Interviewer: The target is an HTH tetR-type domain-containing protein from Bacillales: MSPRVSKEHLKQRRADILEAARQVFIEHGYEHTTMKHVMEAADVSRGGLYQYFSNKEDLFEALLEEGLTEETEDSLEKVESYWSLLMQLLFGEDGSPDTEMDPLAPSKLEFFITGRNDERRRAYGEKRYEMGLRIYDDLIKRGQKSGEFSDRYDSELVARSIITFIDGLALDHAILPDEKVKLKEQSALFVDYLKMALDVSSS

The starting nanobody, numbered sequentially along its chain: QVQLQESGGGLVQPGGSLRLSCAASGTSSLGFLVGWYRQAPGKERELVASIHVFRGLKYAESVEGRFTISRDNVKNTLYLQMNSLKPEDTAMYYCRDVLTNSWGQGTQVTVSS

The predicted pose of the binder on its target:
């Protein structure tokens, strides 16, 4: 006897729960969020939630995984502008410095900081850092090989500086009023630093 | 070069649902920033929803809570679940892969009484 609910419907239910959970984590932070908060926000029963997620940590990790992909280096060889791609990798769709912080960023920082003595969370954090480092490093290295970027600095070191900047902004967002973060101004200045480090024309 | 093929469009009544699919083929997988755009007649193409490897999901304000974007990396396919459709959602819907600057041919969604 086959299931009455399609695989596509089940995937949609899971996605809907994750979106509701995202809003809960934004509002309460990681530590103060409970599975009950998520059940209420997603309008699901306990069985409806635990069918997909065993605990808060599994739920938060699933939320963090929604965007992830295994990039292939072959795709990068077809690029017209490595700078444009770097800006889109850093800032998203239009490649322009942000005007709004990711509202989940403080909860992400909290998740990893409070889990620094937990073996599972440390391993997960290290894996995510390494994946992000590889994506930035591969893009920058390709730009250096193409001649678009200077090879004055090691590509991995430039990639690490980007991750440090992003993490620093998340901390600023967590502890400062939005207007004191100077998000647009700081991001624009960091773009200028990258242009200088990679020797990209300022036109 | 990635080739993108949309499907799943059609005619639907207000309040109905559609699920769009975008199959990627060719020599490489969908990249770090993929999304759905739409263009109504006489209007500019606008972002509907996107998935960014680091920044996560993004939705246009007009569709938030009604549409859900997702991807299946095994099937190399991008999806858009559209619920509670409204006449203003009528448009040609395109998928895009920013890494290769690739666009699909589009699939028509028409929401009418």
């Amino acid at each position: 006897m086959s299931p009455r609910v399609s695989k596509e419907h089940l995937k949609q239910r899971r996605a809907d729960i994750l979106e509701a959970a995202r809003q809960v984590f934004i509002e309460h932070g990681y530590e103060h969020t409970t599975m009950k908060h998520v059940m209420e926000a997603a309008d699901v029963s306990r069985g409806g939630l635990y069918q997909y997620f065993s605990n808060k940590e599994d739920l938060f990790e699933a939320l963090l995984e929604e965007g992830l992909t295994e990039e292939t280096e072959d795709s990068l060889e077809k690029v017209e502008s490595y700078w444009s791609l770097l800006m889109q990798l850093l800032f998203g769709e239009d490649g322009s410095p942000d005007t709004e912080m990711d509202p989940l960023a403080p909860s992400k920082l909290e998740f990893f900081i409070t889990g620094r003595n937990d073996e599972r969370r440390r391993a997960y954090g290290e894996k995510r850092y390494e994946m992000g480092l590889r994506i930035y490093d591969d893009l920058i290295k390709r730009g250096q090989k193409s001649g678009e970027f200077s090879d004055r600095y090691d590509s991995e070191l430039v990639a690490r500086s980007i991750i440090t900047f992003i993490d620093g902004l998340a901390l600023d967002h967590a502890i400062l009023p939005d207007e004191k973060v100077k998000l647009k101004e700081q991001s624009a200045l960091f773009v200028d630093y990258l242009k200088m480090a990679l020797d990209v024309s300022s036109s | 070069q990635v080739q993108l093929q949309e499907s799943g469009g059609g005619l639907v009544q207000p309040g109905g649902s559609l699920r769009l699919s975008c199959a990627a083929s060719g020599t490489s997988s969908l990249g770090f920033l993929v999304g759905w755009y739409r263009q109504a007649p006489g209007k500019e193409r606008e972002l509907v929803a996107s998935i960014h490897v680091f920044r996560g999901l993004k939705y246009a304000e007009s569709v938030e809570g009604r549409f859900t974007i997702s991807r299946d990396n095994v099937k190399n396919t991008l999806y858009l679940q559209m619920n509670s459709l409204k006449p203003e959602d009528t448009a040609m819907y395109y998928c895009r892969d920013v890494l290769t600057n690739s666009w699909g041919q589009g699939t028509q969604v028409t929401v009418s009484s």

Designer: Nothing here is measured; all structures and effects on binding are model predictions.

Interviewer: In the model, do L30F and F54V tighten or loosen the complex?

Designer: They loosen it greatly. Binder residue 30 only grazes the target either way. But F54, in CDR2, lies against target L89, G132, I135 and Y136, while valine reaches only Y136. Lost hydrophobic packing is a likely cause, though the substitutions come together.

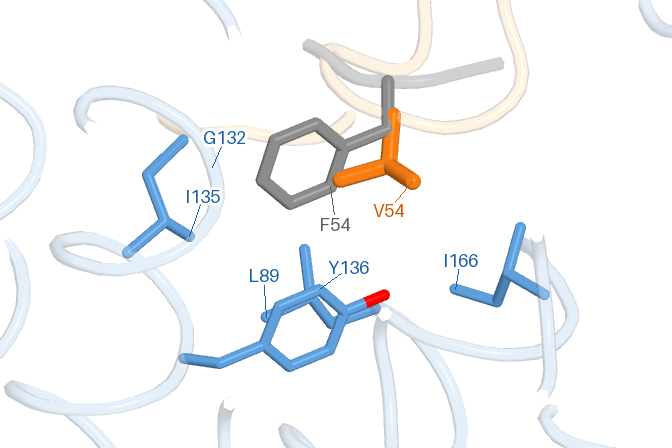
F54V by target L89, G132, I135 and Y136, with the old side chain gray, the new orange and target residues blue. Throughout, dashed lines are the polar contacts of just the one model drawn; the text counts only contacts that most of the models share.

Interviewer: Is a variant with L33Q, F54D and L99I predicted to be tighter or looser than the parent, still the starting design?

Designer: Far looser, by prediction, with no reliable placement. The parent's L33 rests on target G92 and E93, and its L99 on S75 and L85. Any substitution could contribute, but aspartate seems poorly suited to F54's greasy site.

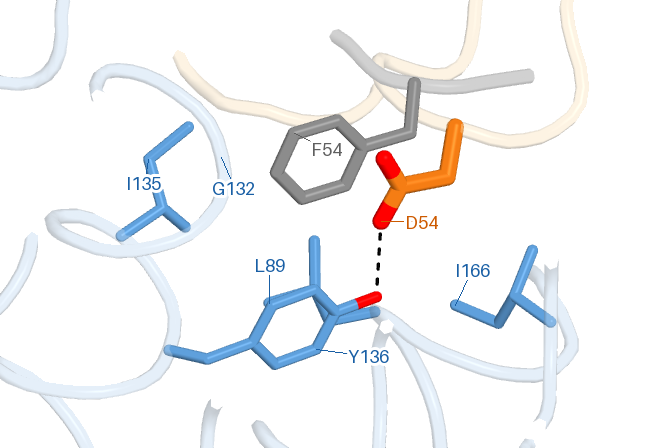
F54D by target L89, I135 and Y136.

Interviewer: Is H52N alone predicted to weaken or strengthen binding?

Designer: Most likely it weakens it greatly; the model finds no convincing complex. H52 hydrogen-bonds to the backbone of target Q88 and L89 and packs against L89. Asparagine can hydrogen-bond too, but probably lacks the ring's reach and packing surface.

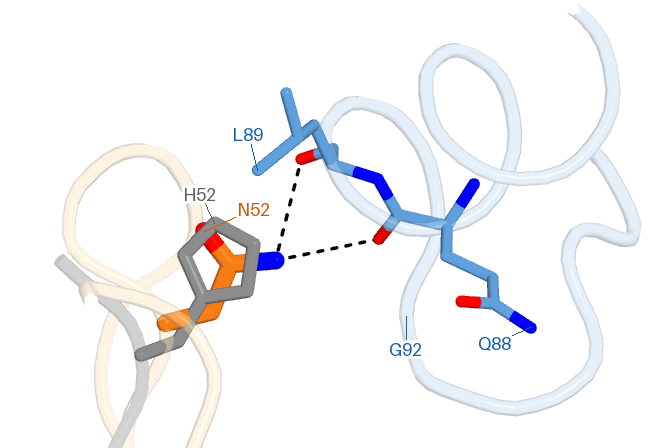
H52N by target Q88, L89 and G92.

Interviewer: Do S28Y and S50H damage the interface?

Designer: Yes, predicted binding suffers. In CDR1, tyrosine trades serine's hydrogen bond to target S75 for packing on D74 and S75. H50 gains a hydrogen bond to target E93, but binder L33, L47 and L57 lose contacts, perhaps displaced by the added bulk.

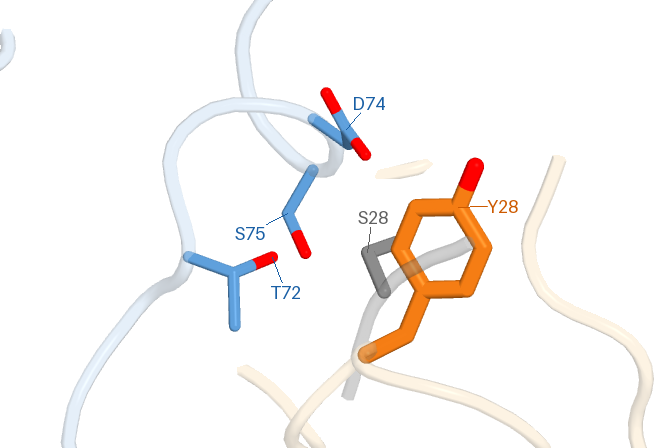
S28Y by target T72, D74 and S75.

Interviewer: What do S29T, H52D and R55L do to the modelled complex?

Designer: They loosen it severely, leaving no dependable pose. Binder S29 hardly touches the target. However, the H52 ring goes again, as does the arginine that bonds to the backbone of target L90 and F91 and pairs with D98. Leucine's side chain can do neither.

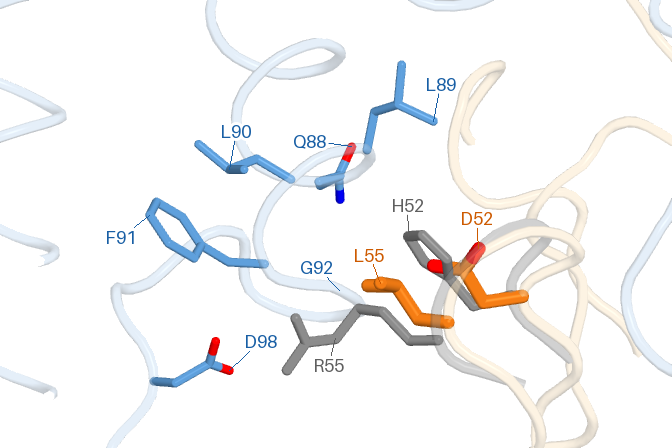
R55L and H52D, overlaid on the parent's pose, by target Q88 to G92 and D98.

Interviewer: Is the L33F, F54L, L57K variant computed to be tighter or looser?

Designer: Far looser in the prediction, and not confidently placed. It enlarges the residue against target G92 and E93, removes the ring against I135 and Y136, and puts lysine by E66. Shape may matter beyond hydrophobicity, but the effects cannot be separated.

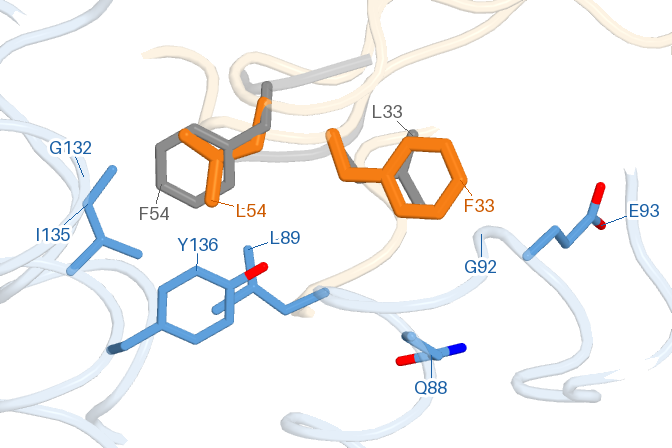
F54L and L33F by target L89, G92, E93, I135 and Y136.

Interviewer: Would V53I, L99K and T100S make predicted binding weaker or stronger?

Designer: Stronger, most likely, and this becomes the parent. I53 keeps the packing on target L68, and binder residue 100 has no steady contact either way. In CDR3, K99 exchanges leucine's contacts for a salt bridge with target E71 and packing on L76. Lysine plausibly suits this acidic stretch, though it is not tested alone.

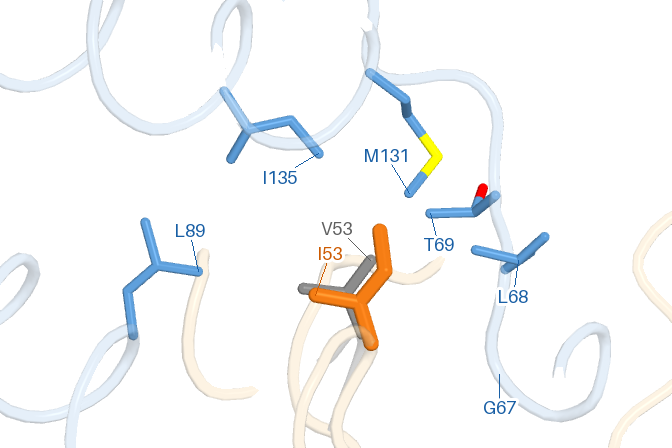
V53I by target G67, L68 and T69.

Interviewer: Do L30F, S50N and K58Y harm the interface?

Designer: Yes, modelled binding suffers. F30 gains a backbone hydrogen bond to target T69, but target E93 loses its hydrogen bond from S50 and its salt bridge with K58. Binder Y37 and R96 engage E93 instead, apparently without making up the loss.

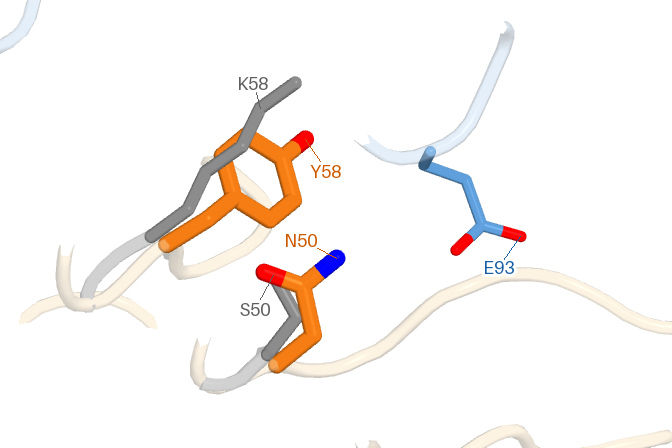
S50N and K58Y by target E93.

Interviewer: Do S28H and R55S tighten or loosen the modelled complex?

Designer: They loosen it. H28 adds packing on target D74. S55 rests only on target D102, giving up arginine's backbone hydrogen bonds, F91 packing and D98 salt bridge.

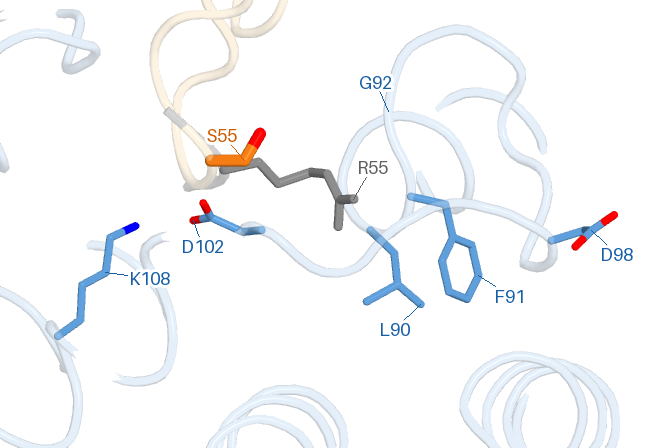
R55S by target L90, F91, D98 and D102.

Interviewer: With F32R and I53P, is the modelled binder tighter or looser?

Designer: Far looser, the model predicts, with no trustworthy pose. The parent's F32 packs against target L85, Q88 and L89, a largely nonpolar surface where a charge could be costly. Proline also replaces the residue against target L68, so neither substitution is isolated.

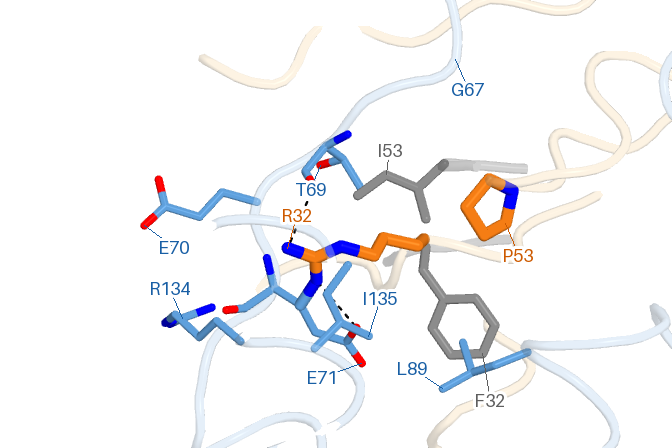
F32R and I53P by target G67, T69, E71 and L89.

Interviewer: With R55S by itself, is the expected binding weaker or stronger?

Designer: Weaker, most likely. Serine again reaches only target D102, and binder S50 and K58 lose their bonds to E93, although Y37 gains one. So this substitution is costly without S28H, probably because serine is too short to replace arginine.

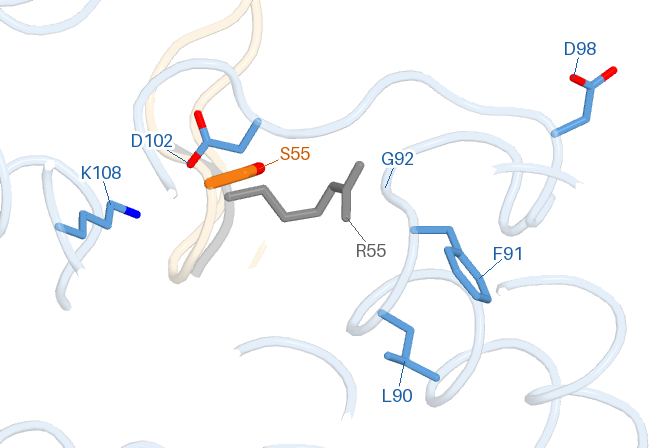
R55S by target L90, F91, D98 and D102.

Interviewer: Does L33I damage the interface?

Designer: No, it is predicted to benefit binding, and it joins the parent. Leucine touches target G92 and E93; isoleucine packs on Q88, L89 and E93. Binder F32 shifts from target L85 and Q88 toward T69, S75 and L76. Branching nearer the backbone seems to seat this part of CDR1 better.

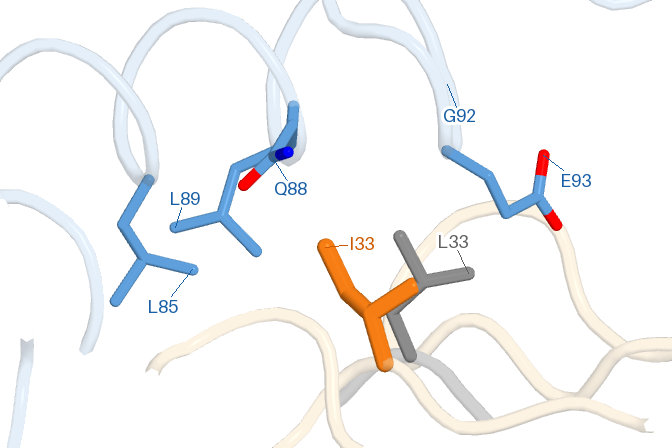
L33I by target Q88, L89, G92 and E93.

Interviewer: In the model, does R55N tighten or loosen things?

Designer: It loosens the complex greatly. In this parent, R55 hydrogen-bonds to the backbone of target L90 and E100 and packs on F91, G92 and D102. Asparagine keeps only D102, suggesting that polarity without length is insufficient.

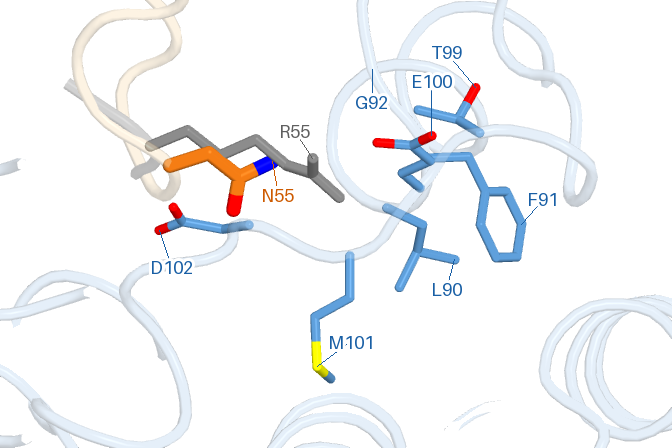
R55N by target L90, F91, G92, E100 and D102.

Interviewer: Is the R96K variant computed to be tighter or looser?

Designer: Neither; predicted affinity roughly matches the parent, which stays. This CDR3 arginine only brushes target Q88 and E93, and lysine makes no steady contact, so little appears to be at stake.

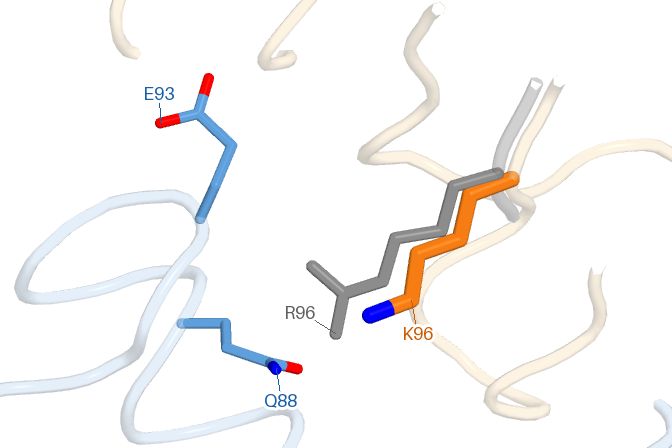
R96K by target Q88 and E93.

Interviewer: Would L30F with I53P make predicted binding weaker or stronger?

Designer: Stronger, most likely, and both carry forward. Residue 30 still only skims target S75. P53 packs on target L89 instead of L68 and I135, while binder K58 regains its salt bridge with E93. Proline may steady CDR2, but neither substitution earns sole credit. Both appear in earlier losing rounds, so their partners or the parent probably matter.

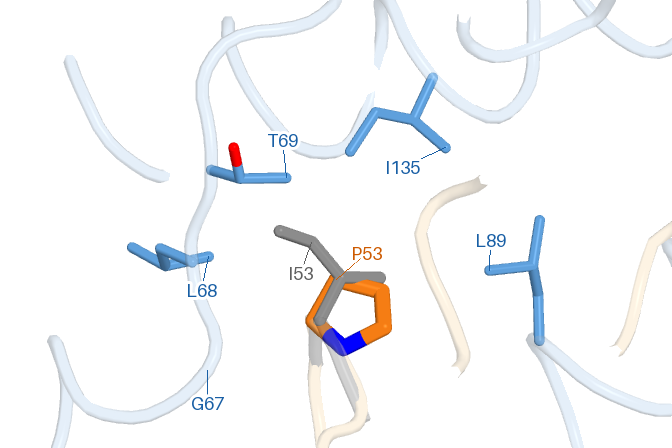
I53P by target L68, L89 and I135.

Interviewer: Does G31Y hurt the interface?

Designer: Yes, binding is expected to suffer. Glycine scarcely touches target S75, whereas tyrosine packs on T69, E71 and S75. Yet binder S29, F32 and K99 each lose a contact, despite gains elsewhere. The ring may crowd its neighbours, or the loop may need glycine's flexibility.

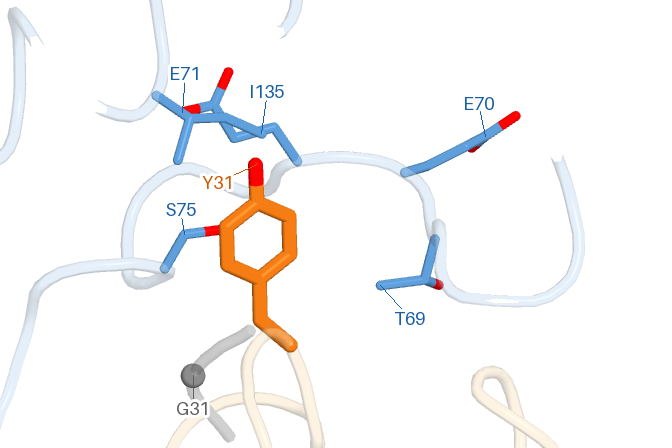
G31Y by target T69, E71 and S75.

Interviewer: Do F30L, I33E and K99L tighten or loosen the computed complex?

Designer: They loosen it drastically, and no credible pose remains. K99L removes a lysine that now hydrogen-bonds to the backbone of target D74 and E77. I33E brings negative charge beside target L89 and acidic E93. The starting design accommodates both leucines, so I suspect the glutamate most.

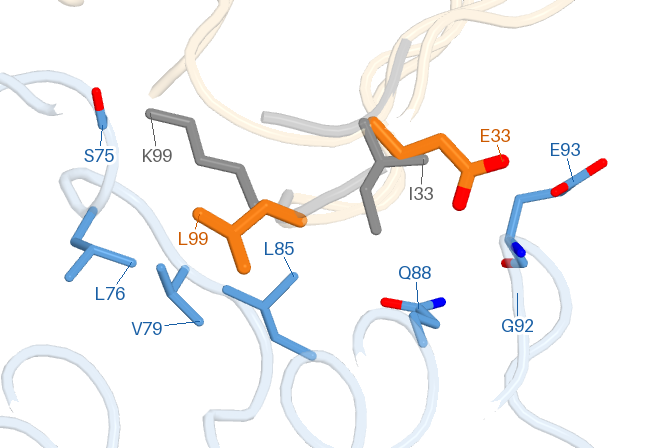
K99L and I33E, overlaid on the parent's pose, by target V79, L85, Q88 and E93.

Interviewer: Is the I33R, P53S, R55N variant expected to be tighter or looser?

Designer: Far looser by prediction, again without a settled pose. Binder I33 and P53 both pack on target L89, and R55 on F91 and G92. R55N is already costly alone, and polar replacements against L89 may add to that.

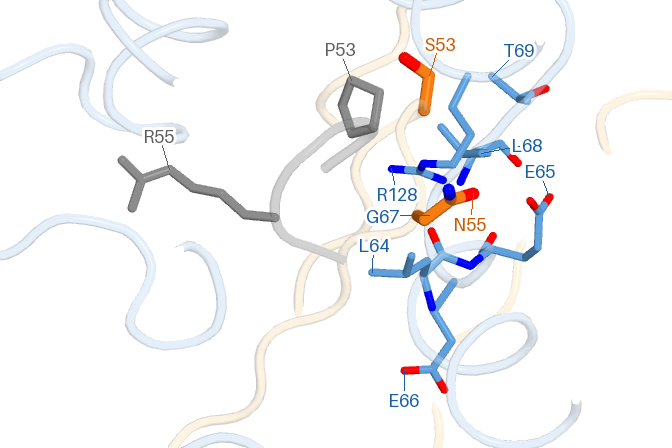
R55N and P53S, overlaid on the parent's pose, by target L64 to T69 and R128.

Interviewer: Which design is best overall?

Designer: The one carrying L30F, L33I, V53P, L99K and T100S, predicted to bind far better than the start, with a confident interface: QVQLQESGGGLVQPGGSLRLSCAASGTSSFGFIVGWYRQAPGKERELVASIHPFRGLKYAESVEGRFTISRDNVKNTLYLQMNSLKPEDTAMYYCRDVKSNSWGQGTQVTVSS

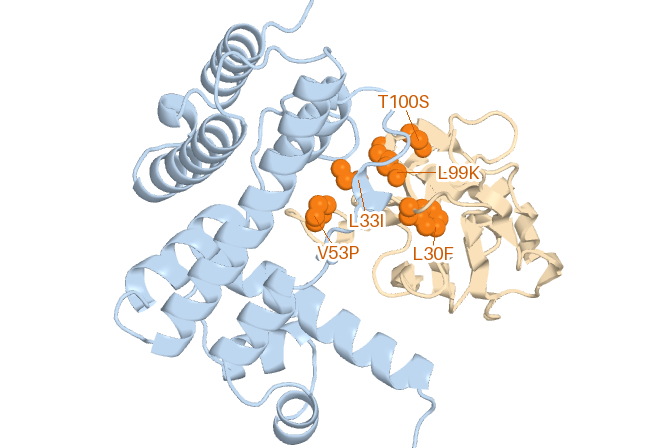
The final complex, target pale blue and binder pale orange, with side chains that differ from the start as orange spheres.

Interviewer: What does this target want from a binder?

Designer: The predictions favor close packing around target L89, supplied by binder I33, H52, P53 and F54. Histidine at 52 also bonds to the target's backbone, while aromatic F54 covers G132, I135 and Y136, with F32 on L76 and I135. Around that core, they favor long, basic side chains: R55 against target F91 and G92, K58 pairing with E93 alongside small S50, and K99 along the stretch from D74 to E80.

They disfavor asparagine at binder 52, short polar residues at 55 and a bulky ring at 31. Charge at 32 or 33 and loss of the ring at 54 also look harmful, though that evidence comes only from combined substitutions.